Designing a minibinder against the tellurite resistance protein TerB

How does a small helical protein hold on to a surface where hydrocarbon and charge lie side by side? This site on TerB from Devosia enhydra mixes valine, leucine, alanine and proline with arginine, lysine and acidic residues. Covering a nonpolar group releases water favorably, while burying a charge costs energy unless it finds a partner.

The target sequence: MAKYTDVDGAMFSKRPISRNDSERLDVEAGDDPHLSVHISFMEAAVAAGMIIAHADGNASISEHRRIINLLKQHPVLRSFAVDDVAREMETHVIAFAADEATADQNAERRIADAHLTAAQFNALLGMCRSVLEADGVSNPKEVAALVRISAVRAV

The starting binder: MEEEEEEVIDELADIVIEILLRMSDEQFEEFFESLAERSPGAAERFAEVLEKRFKESDFARAPIIRRRIFLFFPKRIKRKKRRIKRKKRRR

This is the structural model for those sequences.
Amino acid sequence: MAKYTDVDGAMFSKRPISRNDSERLDVEAGDDPHLSVHISFMEAAVAAGMIIAHADGNASISEHRRIINLLKQHPVLRSFAVDDVAREMETHVIAFAADEATADQNAERRIADAHLTAAQFNALLGMCRSVLEADGVSNPKEVAALVRISAVRAV
Amino acid sequence: MEEEEEEVIDELADIVIEILLRMSDEQFEEFFESLAERSPGAAERFAEVLEKRFKESDFARAPIIRRRIFLFFPKRIKRKKRRIKRKKRRR
Repeated sequence: MAKYTDVDGAMFSKRPISRNDSERLDVEAGDDPHLSVHISFMEAAVAAGMIIAHADGNASISEHRRIINLLKQHPVLRSFAVDDVAREMETHVIAFAADEATADQNAERRIADAHLTAAQFNALLGMCRSVLEADGVSNPKEVAALVRISAVRAV
Repeated sequence: MEEEEEEVIDELADIVIEILLRMSDEQFEEFFESLAERSPGAAERFAEVLEKRFKESDFARAPIIRRRIFLFFPKRIKRKKRRIKRKKRRR
């Protein structure tokens, strides 16, 4: 996200949300862009992107960069510190390299444990869809991962 | 709440259907095998959504998708594709 302006006041935060911020009351994700955004939402969005990126057993550096760029374009998630997003992604990168099946399960659990509102979950699925569509050629395993992520909320 | 989740799943199904229509038979089998292996519950739920969608709409290309989905129906998803290959192929 290369365009930050003060005119985005509702989305603007002088201080990025850090991982040390404890759980906050999550009222709504619509036009309430700052303190209602839980760290859990960012963590779930990263986890979902990593599931998609690793669906065929391989993830490229460009796929990881794409996930970060999509998060920075999101009106709610762009308020998180880049270092915190990158650190969250690194935990998944390390986990997938060590044990793909376990990392995949843990990422899915992160989404479930976030207890996202319907609006937050819709935004997460929109991001996942963008990651999948950016390649122009749909990988069957990535499509399966997207469908699987969509079902996490229903359980 | 459950209606909101169903609406999200329905919108996603439209996008997935467009992608599935471009897949070869082998890619489609890989899609369902991957889904069923990782989450049999998600595979069953998705098959139900697709079945409902095809009953309610008349996609010109729906026969291909419908045939593939019915051959992989959720009750037998974990059985692999052994019995399906001979029949679902367009002869």

Every structure and outcome here is computed, and none comes from measurement. Each candidate is compared with the parent sequence, meaning the best design so far. Residues numbered 100 or above belong to the target, and all the others named belong to the binder.

1. Is E4A+L12M+I15E a gain-of-affinity combination? No, predicted affinity is essentially unchanged. In the binder's first helix, Ala4 gives up the contact with target Ala118, Met12 reaches Leu125 as well as Leu146 and Ser150, and Glu15 forms a salt bridge with Arg129, which isoleucine only leaned against. Gains and losses may cancel, or each may be small. The parent sequence stays.

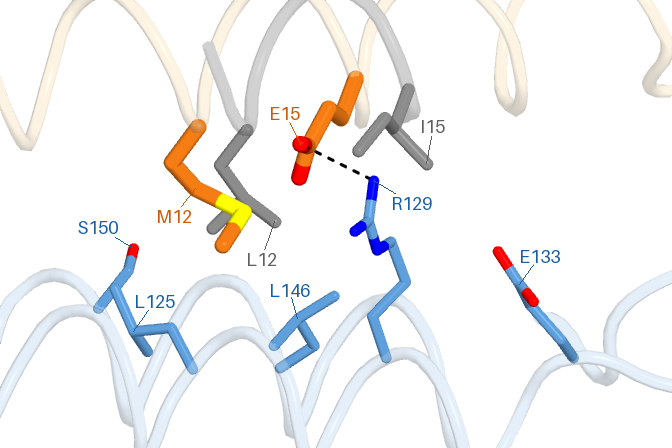
L12M and I15E beside target Leu125, Arg129 and Leu146, with old side chains gray, new ones orange and target residues blue. The close-ups each come from a single predicted structure, whose polar contacts are dashed; a bond that most other predictions lack is treated as absent in the text.

2. For binding to the target, is the E11D+F31W variant an upgrade or a downgrade? A large predicted downgrade. Phe31, in the second helix, normally covers target Pro140, Val143, Ala144 and Val147, while Glu11 has no lasting contact. The variant cannot be placed reliably on the target, so its contacts are unknown. Tryptophan may be too bulky here, although the two substitutions are not separated. Neither is kept.

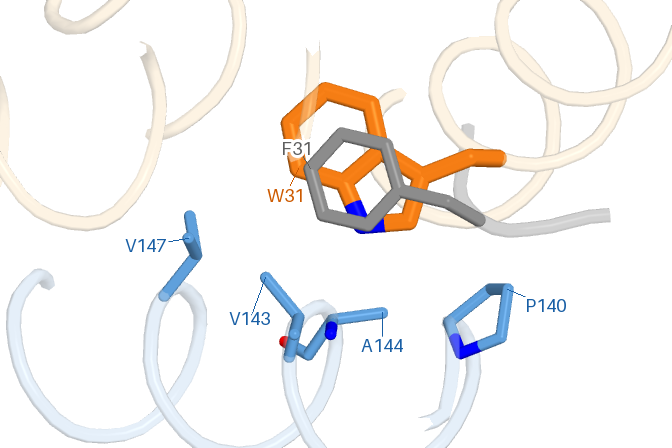
F31W with target Pro140, Val143, Ala144 and Val147.

3. Weaker or stronger: the binder with F31L? Much weaker, by prediction. Again no trustworthy bound arrangement emerges, and this time a single substitution is responsible. Leucine is nonpolar too, so the patch around target Val143 seems to need the shape and reach of the flat phenyl ring. Phe31 stays.

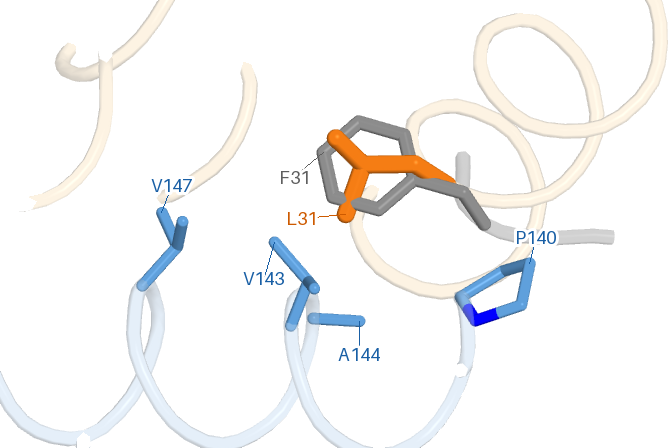
F31L with target Pro140, Val143, Ala144 and Val147.

4. Is E4Q+R38G+F46Y harmful or helpful? Harmful, apparently, to modelled binding. Arg38, in the second helix, pairs with target Asp104 and lies along Arg148; glycine loses the salt bridge and only grazes Arg148. Gln4 loosens the contact with Ala118, while Tyr46 meets Val147 as phenylalanine does. The lost bridge is a plausible cause, though not an isolated one. The candidate is dropped.

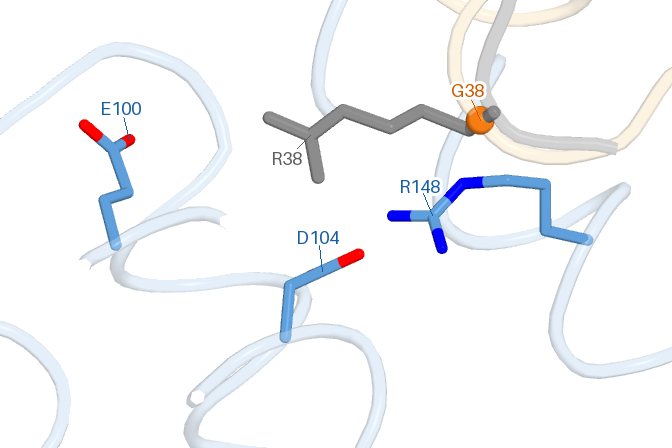
R38G near target Glu100, Asp104 and Arg148.

5. Would E4Q+I15F hurt how this binder sticks to the target? No, it is predicted to help, actually. Where Ile15 meets only target Arg129, Phe15 also reaches Glu133 and Leu146. An aromatic ring can cover both a leucine and the hydrocarbon stems of charged residues. Gln4 trades Ala118 for a faint brush with Arg153, so the ring is the likelier contributor. Both substitutions enter the parent sequence.

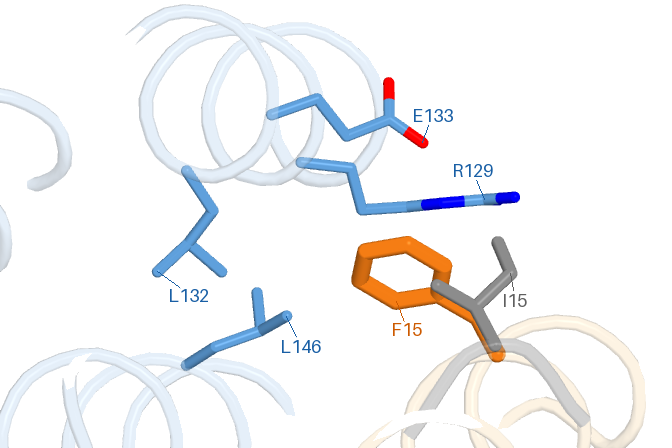
I15F among target Arg129, Leu132, Glu133 and Leu146.

6. Should we expect M23Y+R38K to boost binding? Yes, a boost is predicted. In the loop after the first helix, Tyr23 keeps methionine's contact with target Pro140 and exchanges Val143 for Ser138. Tyrosine suits such a border, with a ring for proline and a hydroxyl for polar neighbors. Lys38 retains the Asp104 salt bridge and the Arg148 contact, but loses a bridge to Glu100 that arginine makes in this parent. The credit cannot be divided, and both are carried forward.

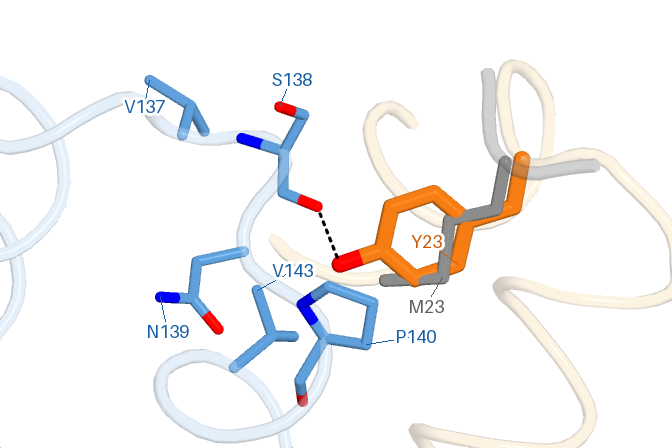
M23Y beside target Ser138, Pro140 and Val143.

7. Is R45F a gain-of-affinity substitution? Yes, computed affinity improves. Arg45, in the third helix, hardly reaches target Ala151, whereas Phe45 rests on Ala151 and Ala154. Small alanines probably leave a shallow nonpolar surface that a ring covers well. Elsewhere, binder Ile9 gains contact with Ser150, and Ala42 with Arg148. Phe45 joins the parent sequence.

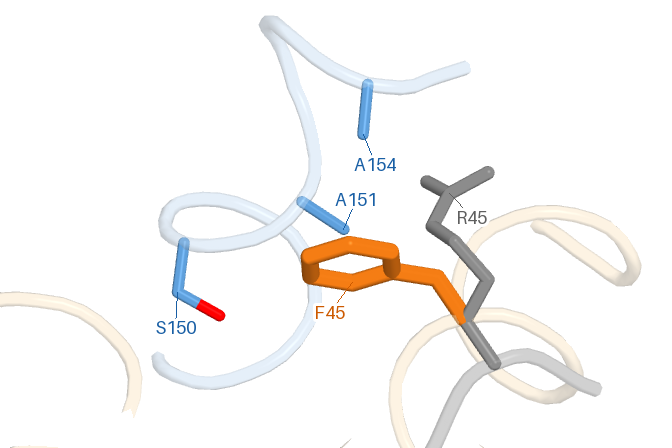
R45F with target Ser150, Ala151 and Ala154.

8. Is the F15Y+I19V+S39G variant an upgrade or a downgrade for binding? Neither; the prediction is a sideways move. Tyr15 keeps the ring's contacts and adds a hydrogen bond to target Glu133, and Lys38 picks up a salt bridge with Glu100. However, the shorter Val19 and Gly39 only skim Val143 and Arg148, respectively. Looser packing may offset the polar gains. Nothing is carried forward.

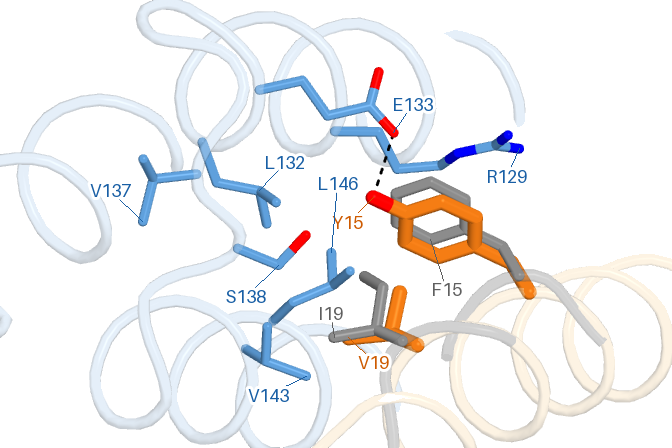
F15Y and I19V near target Arg129, Glu133, Ser138 and Val143.

9. Weaker or stronger: the binder with L35T+G41I+A42V? Far weaker in the model. Leu35 lies against target Val147 and Arg148, while the smaller, more polar threonine meets Ala144 and Val147. Ile41 loses glycine's slight touch on Val155, and Val42 adds Ala151 to its Arg148 contact. Binder Ser39 leaves Arg148 as Ser34 gains a backbone hydrogen bond to it. Shrinking one side chain and enlarging others may upset the fit where the second and third helices meet. All three are discarded.

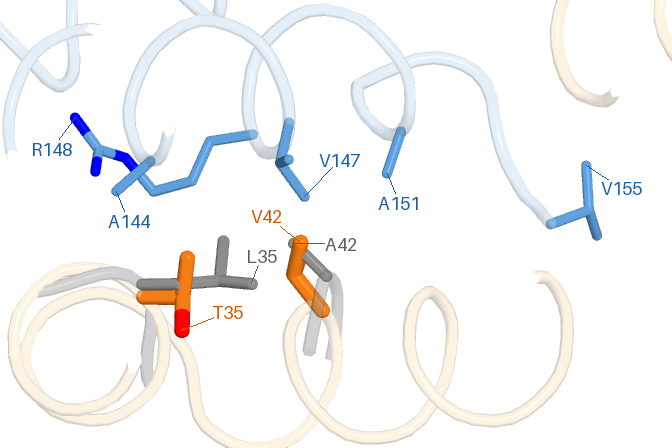
A42V and L35T with target Ala144, Val147, Arg148 and Ala151.

10. Is E5I+F31E harmful or helpful? Very harmful, the prediction suggests. Glu31 touches target Pro140 and Lys141 but abandons Val143, Ala144 and Val147, and binder Ile9 and Glu30 lose contacts too. Ile5 replaces a salt bridge to Arg153 with packing against that residue and Ala118. A carboxylate is costly to bury, and the earlier results also point to position 31 as the likely cause. The parent sequence stands.

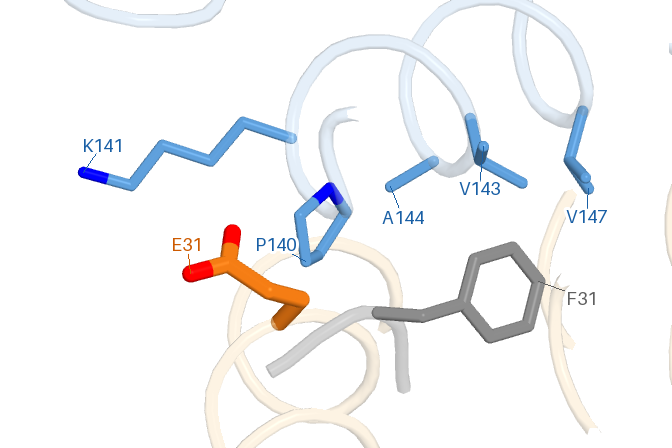
F31E with target Pro140, Lys141, Val143 and Val147.

11. Would F45Y+F46Y hurt the binder's hold on the target? Yes, it is predicted to hurt. Tyr45 still meets target Ala151 and Ala154, and Tyr46 still meets Val147. Apart from distant binder Leu12 losing Leu125, the contacts offer little explanation. Hydroxyls may be unwelcome against these nonpolar residues. Both phenylalanines remain.

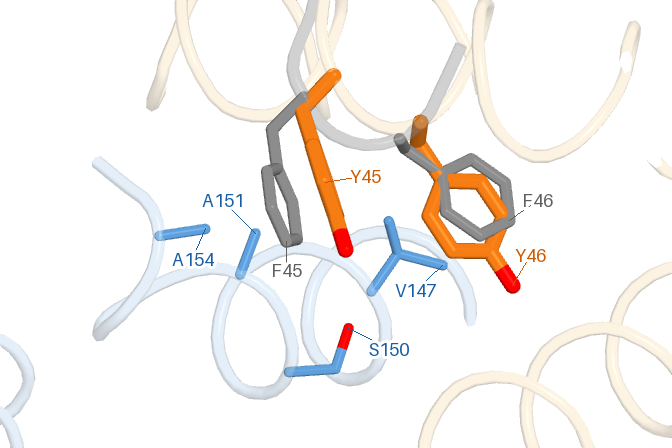
F45Y and F46Y beside target Val147, Ala151 and Ala154.

12. Should we expect E5D+L12A to boost binding? No, expect little change. Asp5 preserves the salt bridge to target Arg153 and adds contact with Phe121. Ala12 loses Leu146 and only brushes Leu125, Arg129 and Ser150, while binder Ile9 also leaves Ser150. Neighbors may compensate, since Val8 now meets Phe121, Val16 meets Leu146, and Glu11 pairs with Arg129. The candidate is not adopted.

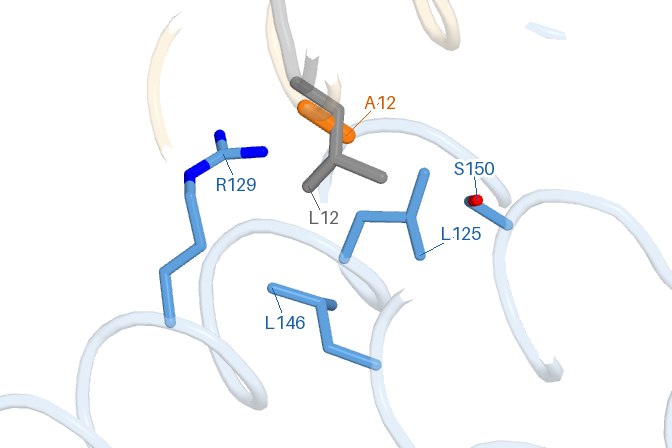
L12A among target Leu125, Arg129, Leu146 and Ser150.

13. Does Q4A+E5L+R76Y bring a gain of affinity? Yes, predicted affinity improves. Leu5 gives up the salt bridge to target Arg153 and nestles among Ala118, Phe121 and Arg153 itself. Position 4 only grazes Ala118 before and after, and loop position 76 has no stable target contact in either form. Nonpolar packing by Leu5 is the most plausible reason, though it is not tested alone. All three are kept.

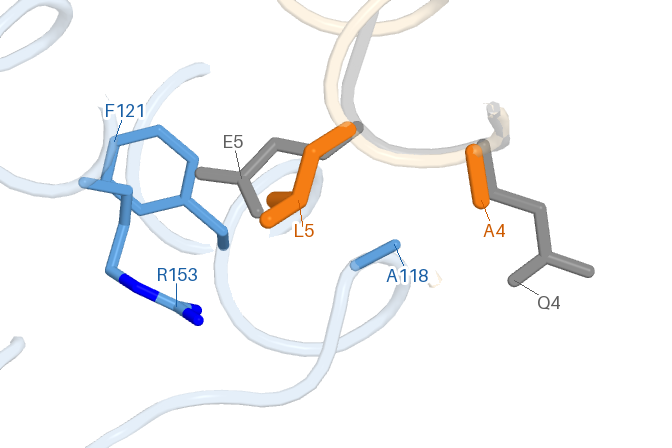
E5L and Q4A with target Ala118, Phe121 and Arg153.

14. For binding, is K38Y an upgrade or a downgrade? A predicted downgrade. Tyrosine still lies against target Arg148 but cannot replace lysine's salt bridge to Asp104. Together with the glycine candidate, this suggests that a positive charge matters more here than bulk. Lys38 stays.

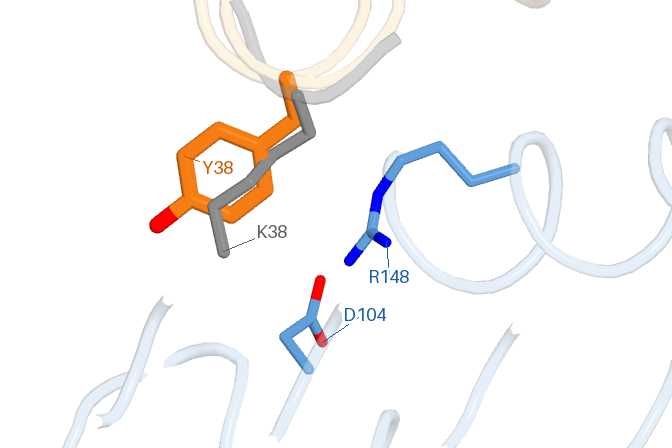
K38Y near target Asp104 and Arg148.

15. Weaker or stronger: the binder with E30W? Neither, as modelled. Glu30, in the second helix, touches target Pro140 and Lys141, while tryptophan keeps only Pro140. Target Ser138 gains packing from binder Tyr23 and loses it from Ile19. The large ring apparently finds little extra surface to cover, and the parent sequence is retained.

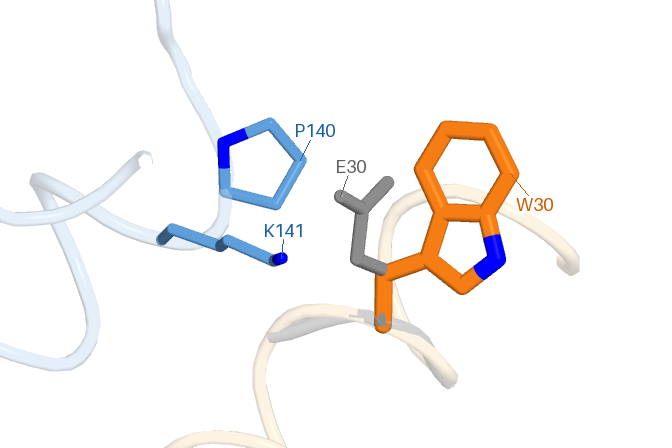
E30W beside target Pro140 and Lys141.

The best design is candidate 13, which differs from the start by E4A+E5L+I15F+M23Y+R38K+R45F+R76Y. It is predicted to bind far better than the starting binder, and its interface is modelled with confidence.

Its sequence: MEEALEEVIDELADFVIEILLRYSDEQFEEFFESLAEKSPGAAEFFAEVLEKRFKESDFARAPIIRRRIFLFFPKYIKRKKRRIKRKKRRR

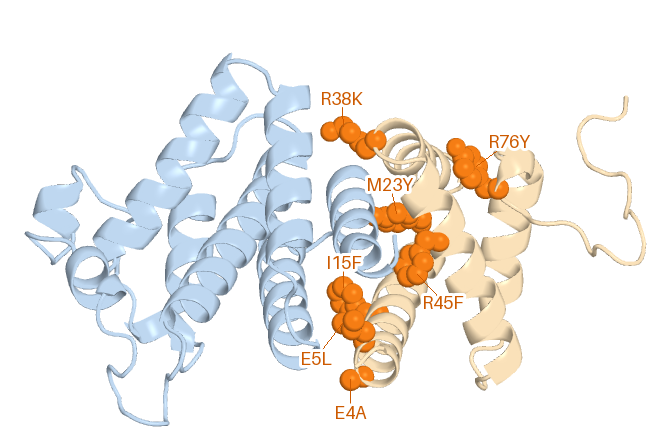
The final complex, with the target pale blue, the binder pale orange and side chains that differ from the start as orange spheres.

What, then, does this target want? The predictions favor phenylalanine at binder position 31, over target Pro140, Val143, Ala144 and Val147, and another at 45, over Ala151 and Ala154. They also favor a positive side chain at 38 to pair with Asp104. Single substitutions support each of these choices. Evidence from combined substitutions adds an aromatic ring at 15 beside Arg129 and Leu146, leucine at 5 near Phe121, and tyrosine at 23, which in the final model hydrogen-bonds to the backbone of Ser138.

The predictions argue against replacing Phe31, even with leucine, and against removing the charge at 38. With less certainty about the individual causes, they discourage hydroxyls on the rings at 45 and 46 and reshaping the region around Leu35 and Ala42. Overall they favor well-fitted nonpolar side chains, and an added salt bridge or hydrogen bond is no assurance of a gain.